A nanobody against Csx16, mutation by mutation

The starting design is a nanobody that lies across a helix and a neighbouring strand of Csx16, a CRISPR-associated protein from Gammaproteobacteria. Everything said here about structures and binding is calculated, with nothing measured.

Target sequence: MTTLFVSRHPGALDWAAGEGLAVDAVIAHLDPQTIQPGDVVIGTLPIHLAARVCERGGRYLHLSLELPPDWRGRELSAADLRRFGARLEEYRVIPIAADPLRPD

Starting nanobody: QVQLQESGGGLVQAGGSLRLSCAASGSDFSIILMGWYRQAPGKQRELVAAITERGNPLYANSVKGRFTISRDNAANTVYLQMNSLKPEDTAVYYCNVQVEGRGDDVEEYWGQGTQVTVSS

Folding the sequences together gives this model.
């Protein structure tokens, strides 16, 4: 089992350190082909990459927060992340259909 | 471009201590994260410890309480104090530095590695 923290955001890195998270790597860019069954991925992945993690038998822990509208687009510190309820939530992400707006 | 100079590895008996250091040099860079990974024969490279620009440390569970990471931002140098060393700590230790690149990209630099050998 390998736990990967995937983020380029300095505030998220500081947040993870302050939470005492134990991780086996901190990486800026995830290649989902490196994921093996039982691996844990923590981050804010686009939904299709999170789906690839789950497809390969990995677990996806999303760094979730409740961002007020007037804070959108701002660089957030670890303190800001804590203020806005930063937490890890596990999702199993499964794609349903390719090209779903085409008639079958 | 960032250059890394590592020092401090070697042979030590179980229960002993070593201190690793890694100095980053170069022009016009902003370091986001500094740390140490290790790789034992036949195993994947794994994080040992990392420290953010603000001095907040991250540790692997296997070293928590035994290793202490610190940094000197003025010297762009990271230190790893390794206490209570065990034979399972035997590995090549690699300095790792992540810097902010142009366009909010992250550039990663690796040291050449230094051998740490812990005898029983």
């Amino acid at each position: 089992m390998t736990t990967l923290f995937v983020s380029r955001h300095p505030g998220a890195l500081d947040w993870a350190a302050g939470e005492g998270l134990a991780v086996d790597a901190v990486i800026a860019h995830l290649d989902p082909q490196t994921i093996q069954p039982g691996d844990v991925v923590i981050g804010t992945l686009p939904i299709h990459l999170a789906a690839r993690v789950c497809e390969r038998g990995g677990r996806y822990l999303h760094l979730s927060l409740e961002l007020p509208p007037d804070w959108r687009g701002r660089e957030l510190s670890a303190a800001d992340l804590r203020r806005f309820g930063a937490r890890l939530e596990e999702y199993r992400v499964i794609p349903i259909a390719a090209d779903p707006l085409r008639p079958d | 471009q960032v250059q890394l100079q590592e020092s401090g590895g070697g042979l030590v008996q179980a229960g002993g201590s070593l201190r690793l250091s890694c100095a980053a040099s170069g022009s016009d860079f902003s370091i986001i994260l500094m740390g140490w990974y290790r790789q034992a024969p036949g195993k994947q490279r794994e994080l040992v410890a990392a420290i953010t620009e603000r001095g907040n440390p991250l540790y692997a569970n296997s070293v928590k309480g035994r290793f202490t990471i610190s940094r000197d931002n003025a010297a762009n140098t990271v230190y790893l104090q390794m206490n209570s060393l065990k034979p399972e700590d035997t590995a090549v230790y690699y300095c790792n530095v992540q810097v902010e690149g142009r366009g909010d990209d992250v550039e990663e630099y690796w040291g050449q590695g230094t051998q740490v050998t812990v005898s029983s």

Numbering is sequential along each chain, so the target residues discussed all fall below 30 and the binder residues above it. The binder's CDR2 loop faces the helix, where Thr52, Arg54 and Asn56 gather around target Asp14, and Leu58 rests on Ala16 and Ala17. Framework residues Tyr37 and Leu47 hydrogen-bond to the backbone of target Val26 and Asp24, respectively. In CDR3, Gln98 also bonds to the Val26 backbone, and Val106 lies against target Arg8 and Ala28. This design is our current lead to begin with.

The first mutant has tryptophan in place of Gln98. Its predicted affinity is a large improvement over the current lead. The glutamine's hydrogen bond gives way to a broad ring lying on target Leu13, Val26, Ile27 and Ala28, while binder Asp104 gains a backbone hydrogen bond to Arg8. Covering this greasy surface is probably worth more than the lost polar contact. The mutant becomes the current lead.

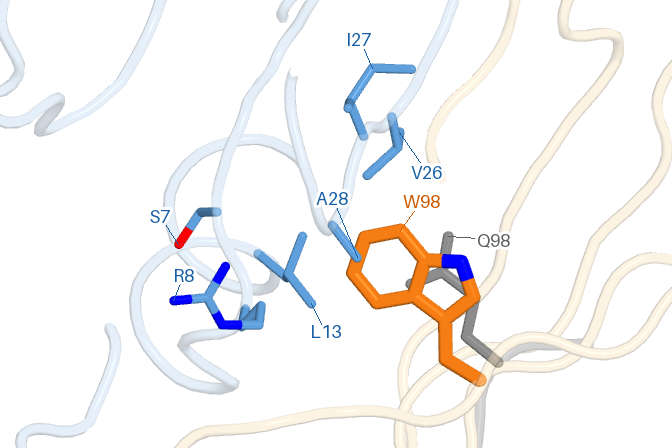
Tryptophan (new side chain, orange) in place of Gln98 (old side chain, gray), with target residues in blue, including Leu13, Val26, Ile27 and Ala28. Throughout, dashed lines are the polar contacts of just the one model drawn; the text counts only contacts that most of the models share.

With histidine in place of Arg54 and phenylalanine in place of Leu58, computed affinity turns out higher. Arg54 lies against target Asp14, and histidine keeps that contact with a hydrogen bond as well. Phe58 retains the leucine's hold on Ala16 and Ala17 and extends to Leu13 and Val26, bridging helix and strand. Either mutation could be responsible, and both are carried forward.

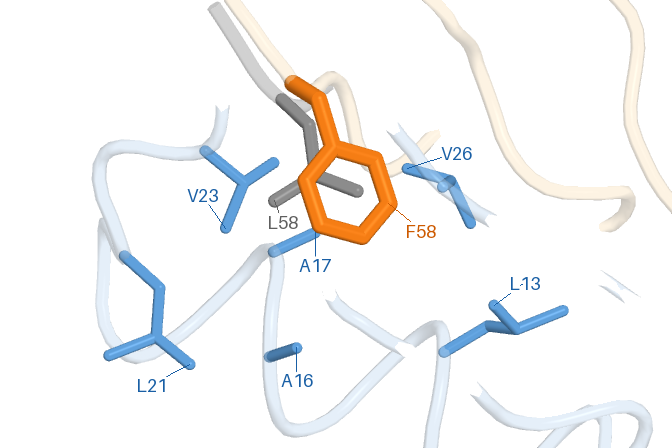
Phenylalanine in place of Leu58, near target Leu13, Ala16, Ala17 and Val26.

Relative to the current lead, asparagine in place of Asp104 seems to leave modelled complex formation unaffected. The backbone hydrogen bond to target Arg8 fades to a glancing touch, which suggests that neither the bond nor the charge matters much. Asp104 stays.

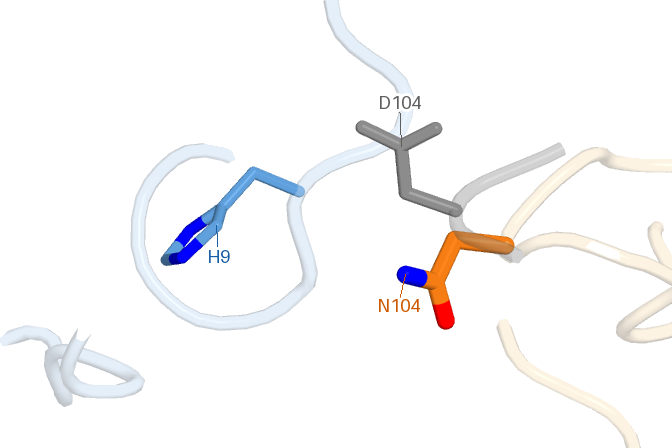
Asparagine in place of Asp104, near target His9.

The next mutant combines tyrosine in place of Thr52, methionine in place of Phe58 and phenylalanine in place of Trp98. The prediction is a steep decline from the current lead. Tyr52 leaves target Asp14 and reaches toward Ser7 through Pro10, Met58 lets go of the helix alanines, and Phe98 loses Leu13 and Val26. The binder shifts, breaking the His54 bond to Asp14 and the Leu47 backbone bond to Asp24. Tyrosine's new contacts apparently cannot make up for these losses, though no one mutation can be blamed.

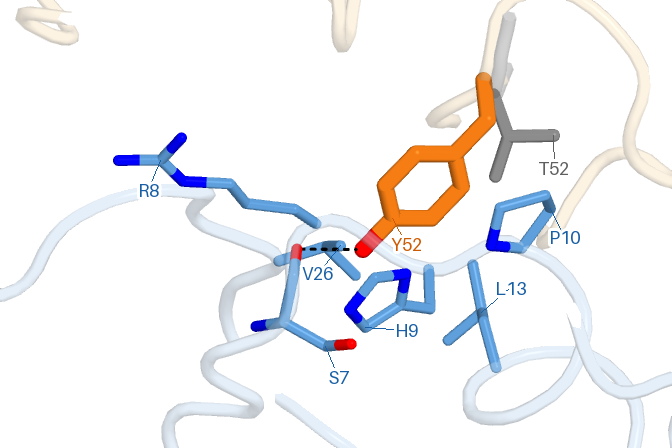
Tyrosine in place of Thr52, with the old binder laid onto the new pose, near target Ser7, Pro10, Leu13 and Val26.

Expected affinity with aspartate in place of Phe58 is far lower. The calculation finds no reliable placement for the binder. A short, charged side chain is presumably costly to bury among target Leu13, Ala16, Ala17 and Val26, and it cannot span them as the ring does.

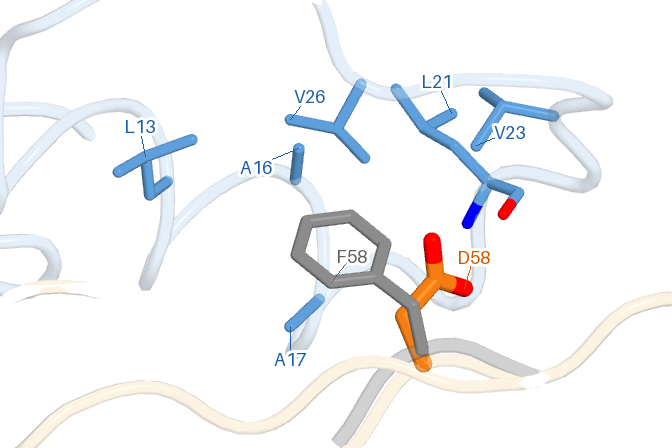
Aspartate in place of Phe58, laid onto the earlier pose, near target Leu13, Ala16, Ala17 and Val26.

Valine in place of Asn56, leucine in place of Phe58 and leucine in place of Trp98 together seem to disfavor the modelled complex. Val56 trades the hydrogen bond to target Asp14 for contact with Ala17. Leu58 holds only Ala17, Leu98 merely grazes Val26, and binder Asp105 loses a hydrogen bond to His29. The leucines cover much less than the rings, so being hydrophobic may not be enough.

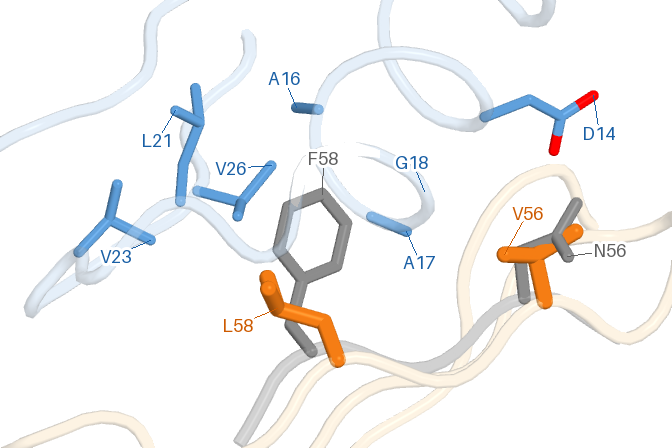
Leucine in place of Phe58 and valine in place of Asn56, near target Asp14, Ala17 and Val26.

For leucine in place of Pro57 with lysine in place of Phe58, the forecast is a sharp drop from the current lead. No dependable complex emerges. Since Pro57 only brushes target Ala17, the likelier cause is another charge on the nonpolar patch beneath Phe58, although losing proline could also alter the loop.

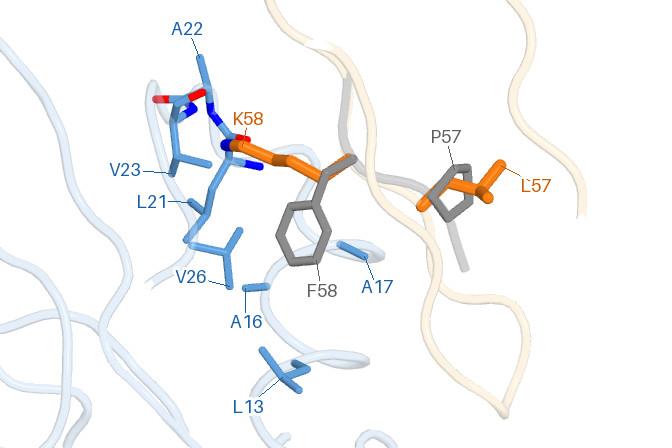
Lysine in place of Phe58 and leucine in place of Pro57, laid onto the earlier pose, near target Leu13, Ala17 and Val26.

With glutamate in place of Asp104, computed affinity is essentially unchanged. The longer acid makes no lasting contact, and the bond to target Arg8 again appears dispensable. The current lead stands.

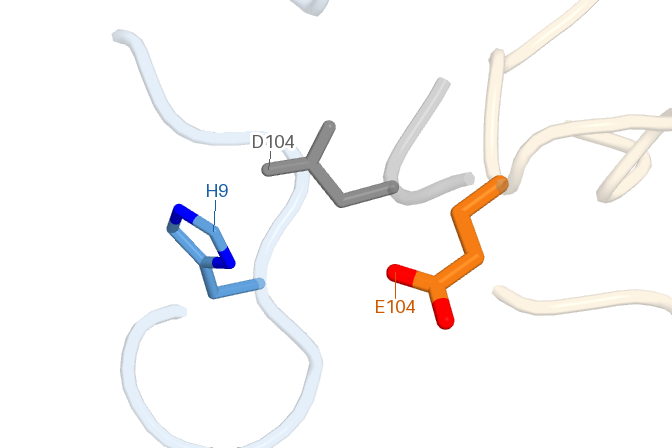
Glutamate in place of Asp104, near target His9.

Compared with the current lead, aspartate in place of Val106 is predicted to weaken the complex. Valine lies against target Arg8, but aspartate forms no salt bridge there and loses steady contact altogether. The Asp105 bond to His29 also goes, despite new packing by binder Leu47 and Trp98. Valine's nonpolar contact seems more useful than an opposite charge near the arginine.

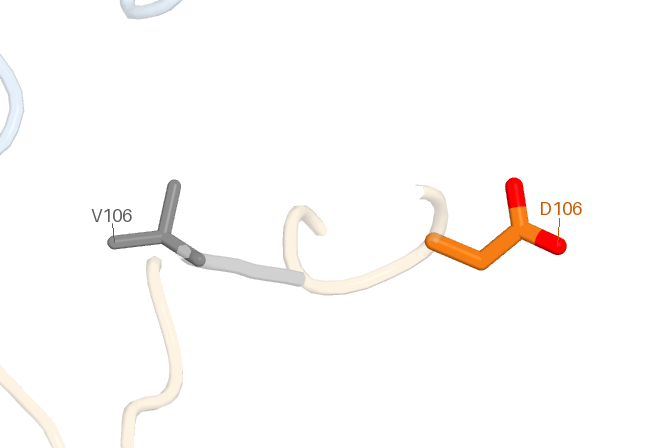
Aspartate in place of Val106, with the old binder laid onto the new pose and no target residue near enough to draw.

Histidine in place of Asn56 brings no real departure from the current lead in predicted affinity. Like asparagine, it hydrogen-bonds to target Asp14, and its added packing there brings no evident benefit. Asn56 is kept.

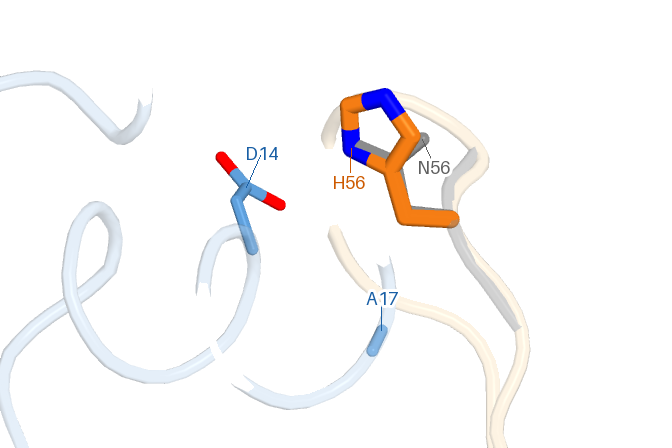
Histidine in place of Asn56, near target Asp14 and Ala17.

Modelled affinity with arginine in place of Thr52 and leucine in place of Pro57 comes out much lower. Arg52 forms a salt bridge with target Asp14, but threonine's packing on Leu13 and Asp14 is lost, Leu57 has no steady contact, and the binder sits differently. An attractive charge pair need not help when the surrounding fit changes.

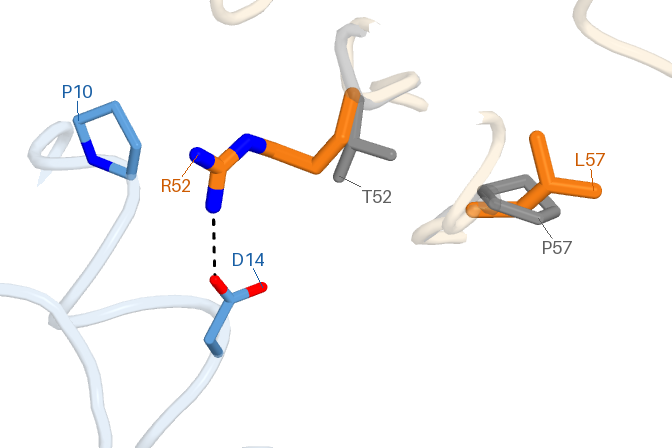
Arginine in place of Thr52 and leucine in place of Pro57, with the old binder laid onto the new pose, near target Pro10 and Asp14.

Against the current lead, proline in place of Ile32, leucine in place of Asn56 and methionine in place of Pro57 seem to favor the computed complex. The local contacts do little to explain it: Pro32 gives up faint contact with target Pro10 and Leu13, Leu56 packs against Asp14 without a hydrogen bond, and Met57 still only skims Ala17. Elsewhere, Phe58 exchanges Leu13 for Val23, Trp98 reaches Ser7, and binder Glu108 bonds to the Ala28 backbone as Asp105 releases His29. The gain may come from this resettling. All three mutations enter the current lead.

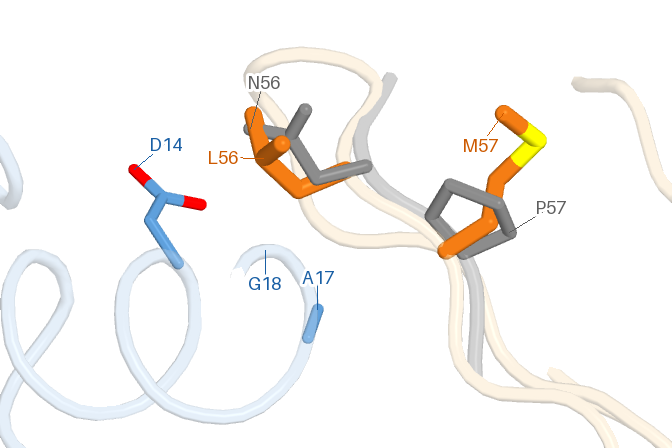
Leucine in place of Asn56 and methionine in place of Pro57, near target Asp14, Ala17 and Gly18.

Another mutant has isoleucine in place of Leu56, tyrosine in place of Phe58 and asparagine in place of Val106. Its predicted affinity falls far below the current lead's. Without a trustworthy pose, new contacts cannot be read. Tyrosine's hydroxyl and asparagine's amide may both be unwelcome where nonpolar side chains pack against the target, but their effects cannot be separated from isoleucine's.

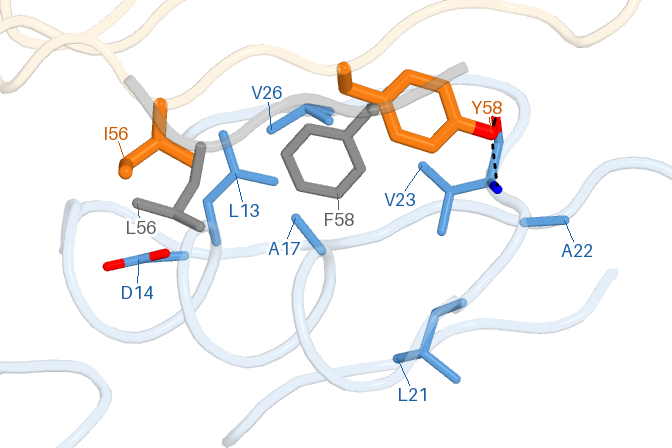
Tyrosine in place of Phe58 and isoleucine in place of Leu56, near target Asp14, Ala17, Val23 and Val26.

With arginine in place of Leu56 and isoleucine in place of Phe58, expected affinity is much lower. Arg56 rests against target Asp14 as leucine does, without a salt bridge. Ile58 keeps Ala17 but loses Ala16, Val23 and Val26. Losing the link between helix and strand is the more plausible cause.

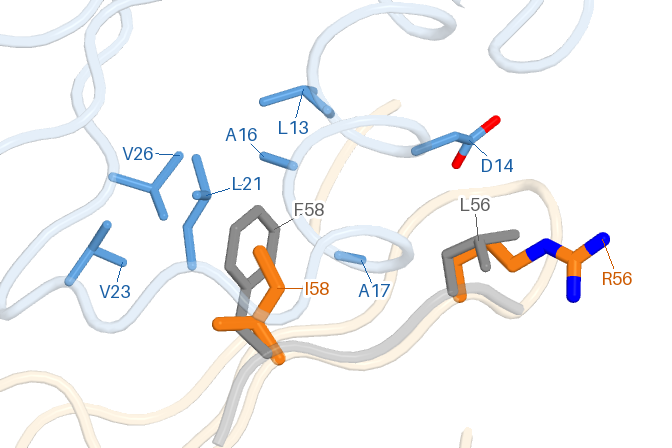
Isoleucine in place of Phe58 and arginine in place of Leu56, near target Asp14, Ala16, Ala17 and Val26.

Arginine in place of Leu33, aspartate in place of Thr52 and arginine in place of Met57 are together predicted to disfavor the complex strongly. The binder finds no convincing position. In the old pose, Arg33 would bring a charge to target Val26, and Asp52 would face the like-charged Asp14. Either could be damaging.

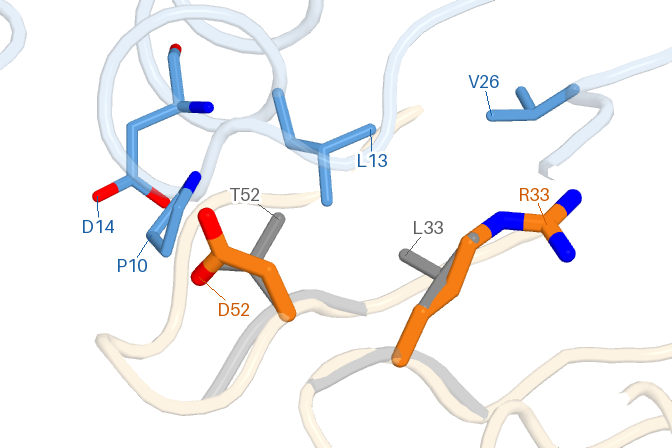
Arginine in place of Leu33 and aspartate in place of Thr52, laid onto the earlier pose, near target Leu13, Asp14 and Val26.

For alanine in place of Trp98, the calculation gives a large decline from the current lead. No reliable pose remains. A methyl group cannot cover target Ser7, Leu13, Val26, Ile27 and Ala28, and this lone mutation supports reading tryptophan as an anchor.

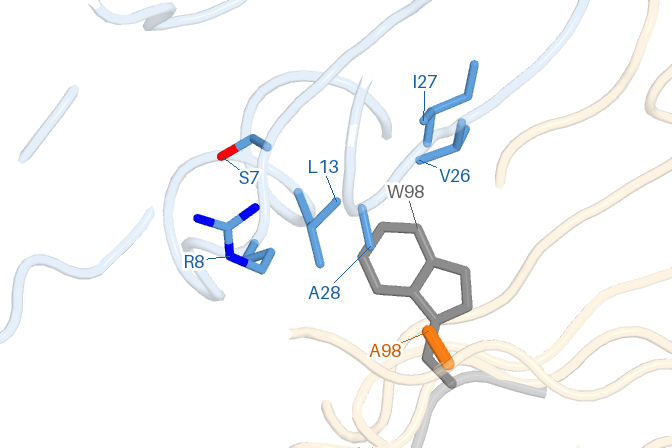
Alanine in place of Trp98, laid onto the earlier pose, near target Leu13, Val26, Ile27 and Ala28.

Computed affinity with histidine in place of Thr52 and isoleucine in place of Trp98 turns out far lower. Again the placement is uncertain. Histidine may crowd threonine's spot beside target Leu13 and Asp14, while isoleucine probably covers too little of the strand.

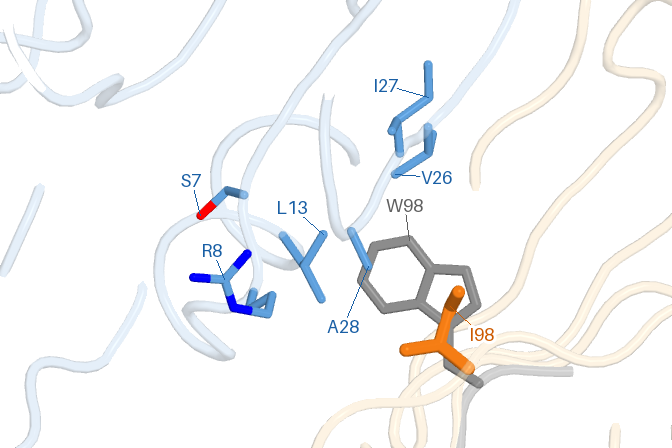
Isoleucine in place of Trp98, laid onto the earlier pose, near target Leu13, Val26, Ile27 and Ala28.

The best design overall carries Pro32, His54, Leu56, Met57, Phe58 and Trp98. It is predicted to bind far better than the start, with a confidently modelled interface.

Final nanobody: QVQLQESGGGLVQAGGSLRLSCAASGSDFSIPLMGWYRQAPGKQRELVAAITEHGLMFYANSVKGRFTISRDNAANTVYLQMNSLKPEDTAVYYCNVWVEGRGDDVEEYWGQGTQVTVSS

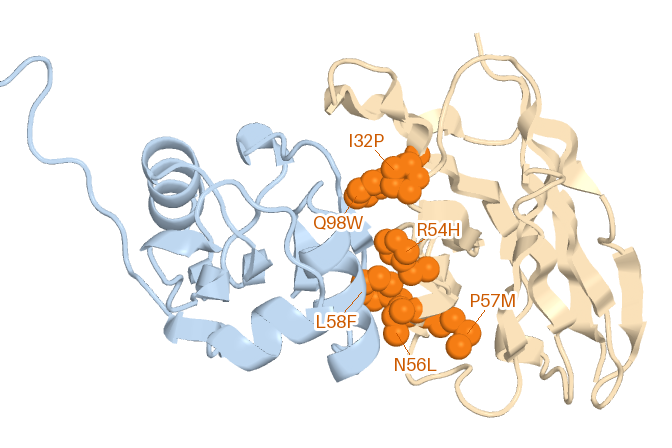
The final complex, with the target pale blue, the binder pale orange and side chains that differ from the start as orange spheres.

The predictions favor a binder that covers the nonpolar surface of this target's helix and strand with large rings: tryptophan at 98 over Leu13 and Val26 through Ala28, and phenylalanine at 58 over Ala16, Ala17, Val23 and Val26. Around target Asp14 they favor compact threonine at 52, although its replacements all come with other mutations, and the best design adds a hydrogen bond from His54. Position 56 accepts polar or nonpolar residues, and 104 tolerates conservative swaps. Valine at 106 and leucine at 33 supply further packing, while Tyr37 and Leu47 hold the target's backbone. The things to avoid are smaller side chains at 98, smaller or more polar ones at 58, an acid at 106, and probably bulk or charge at 52.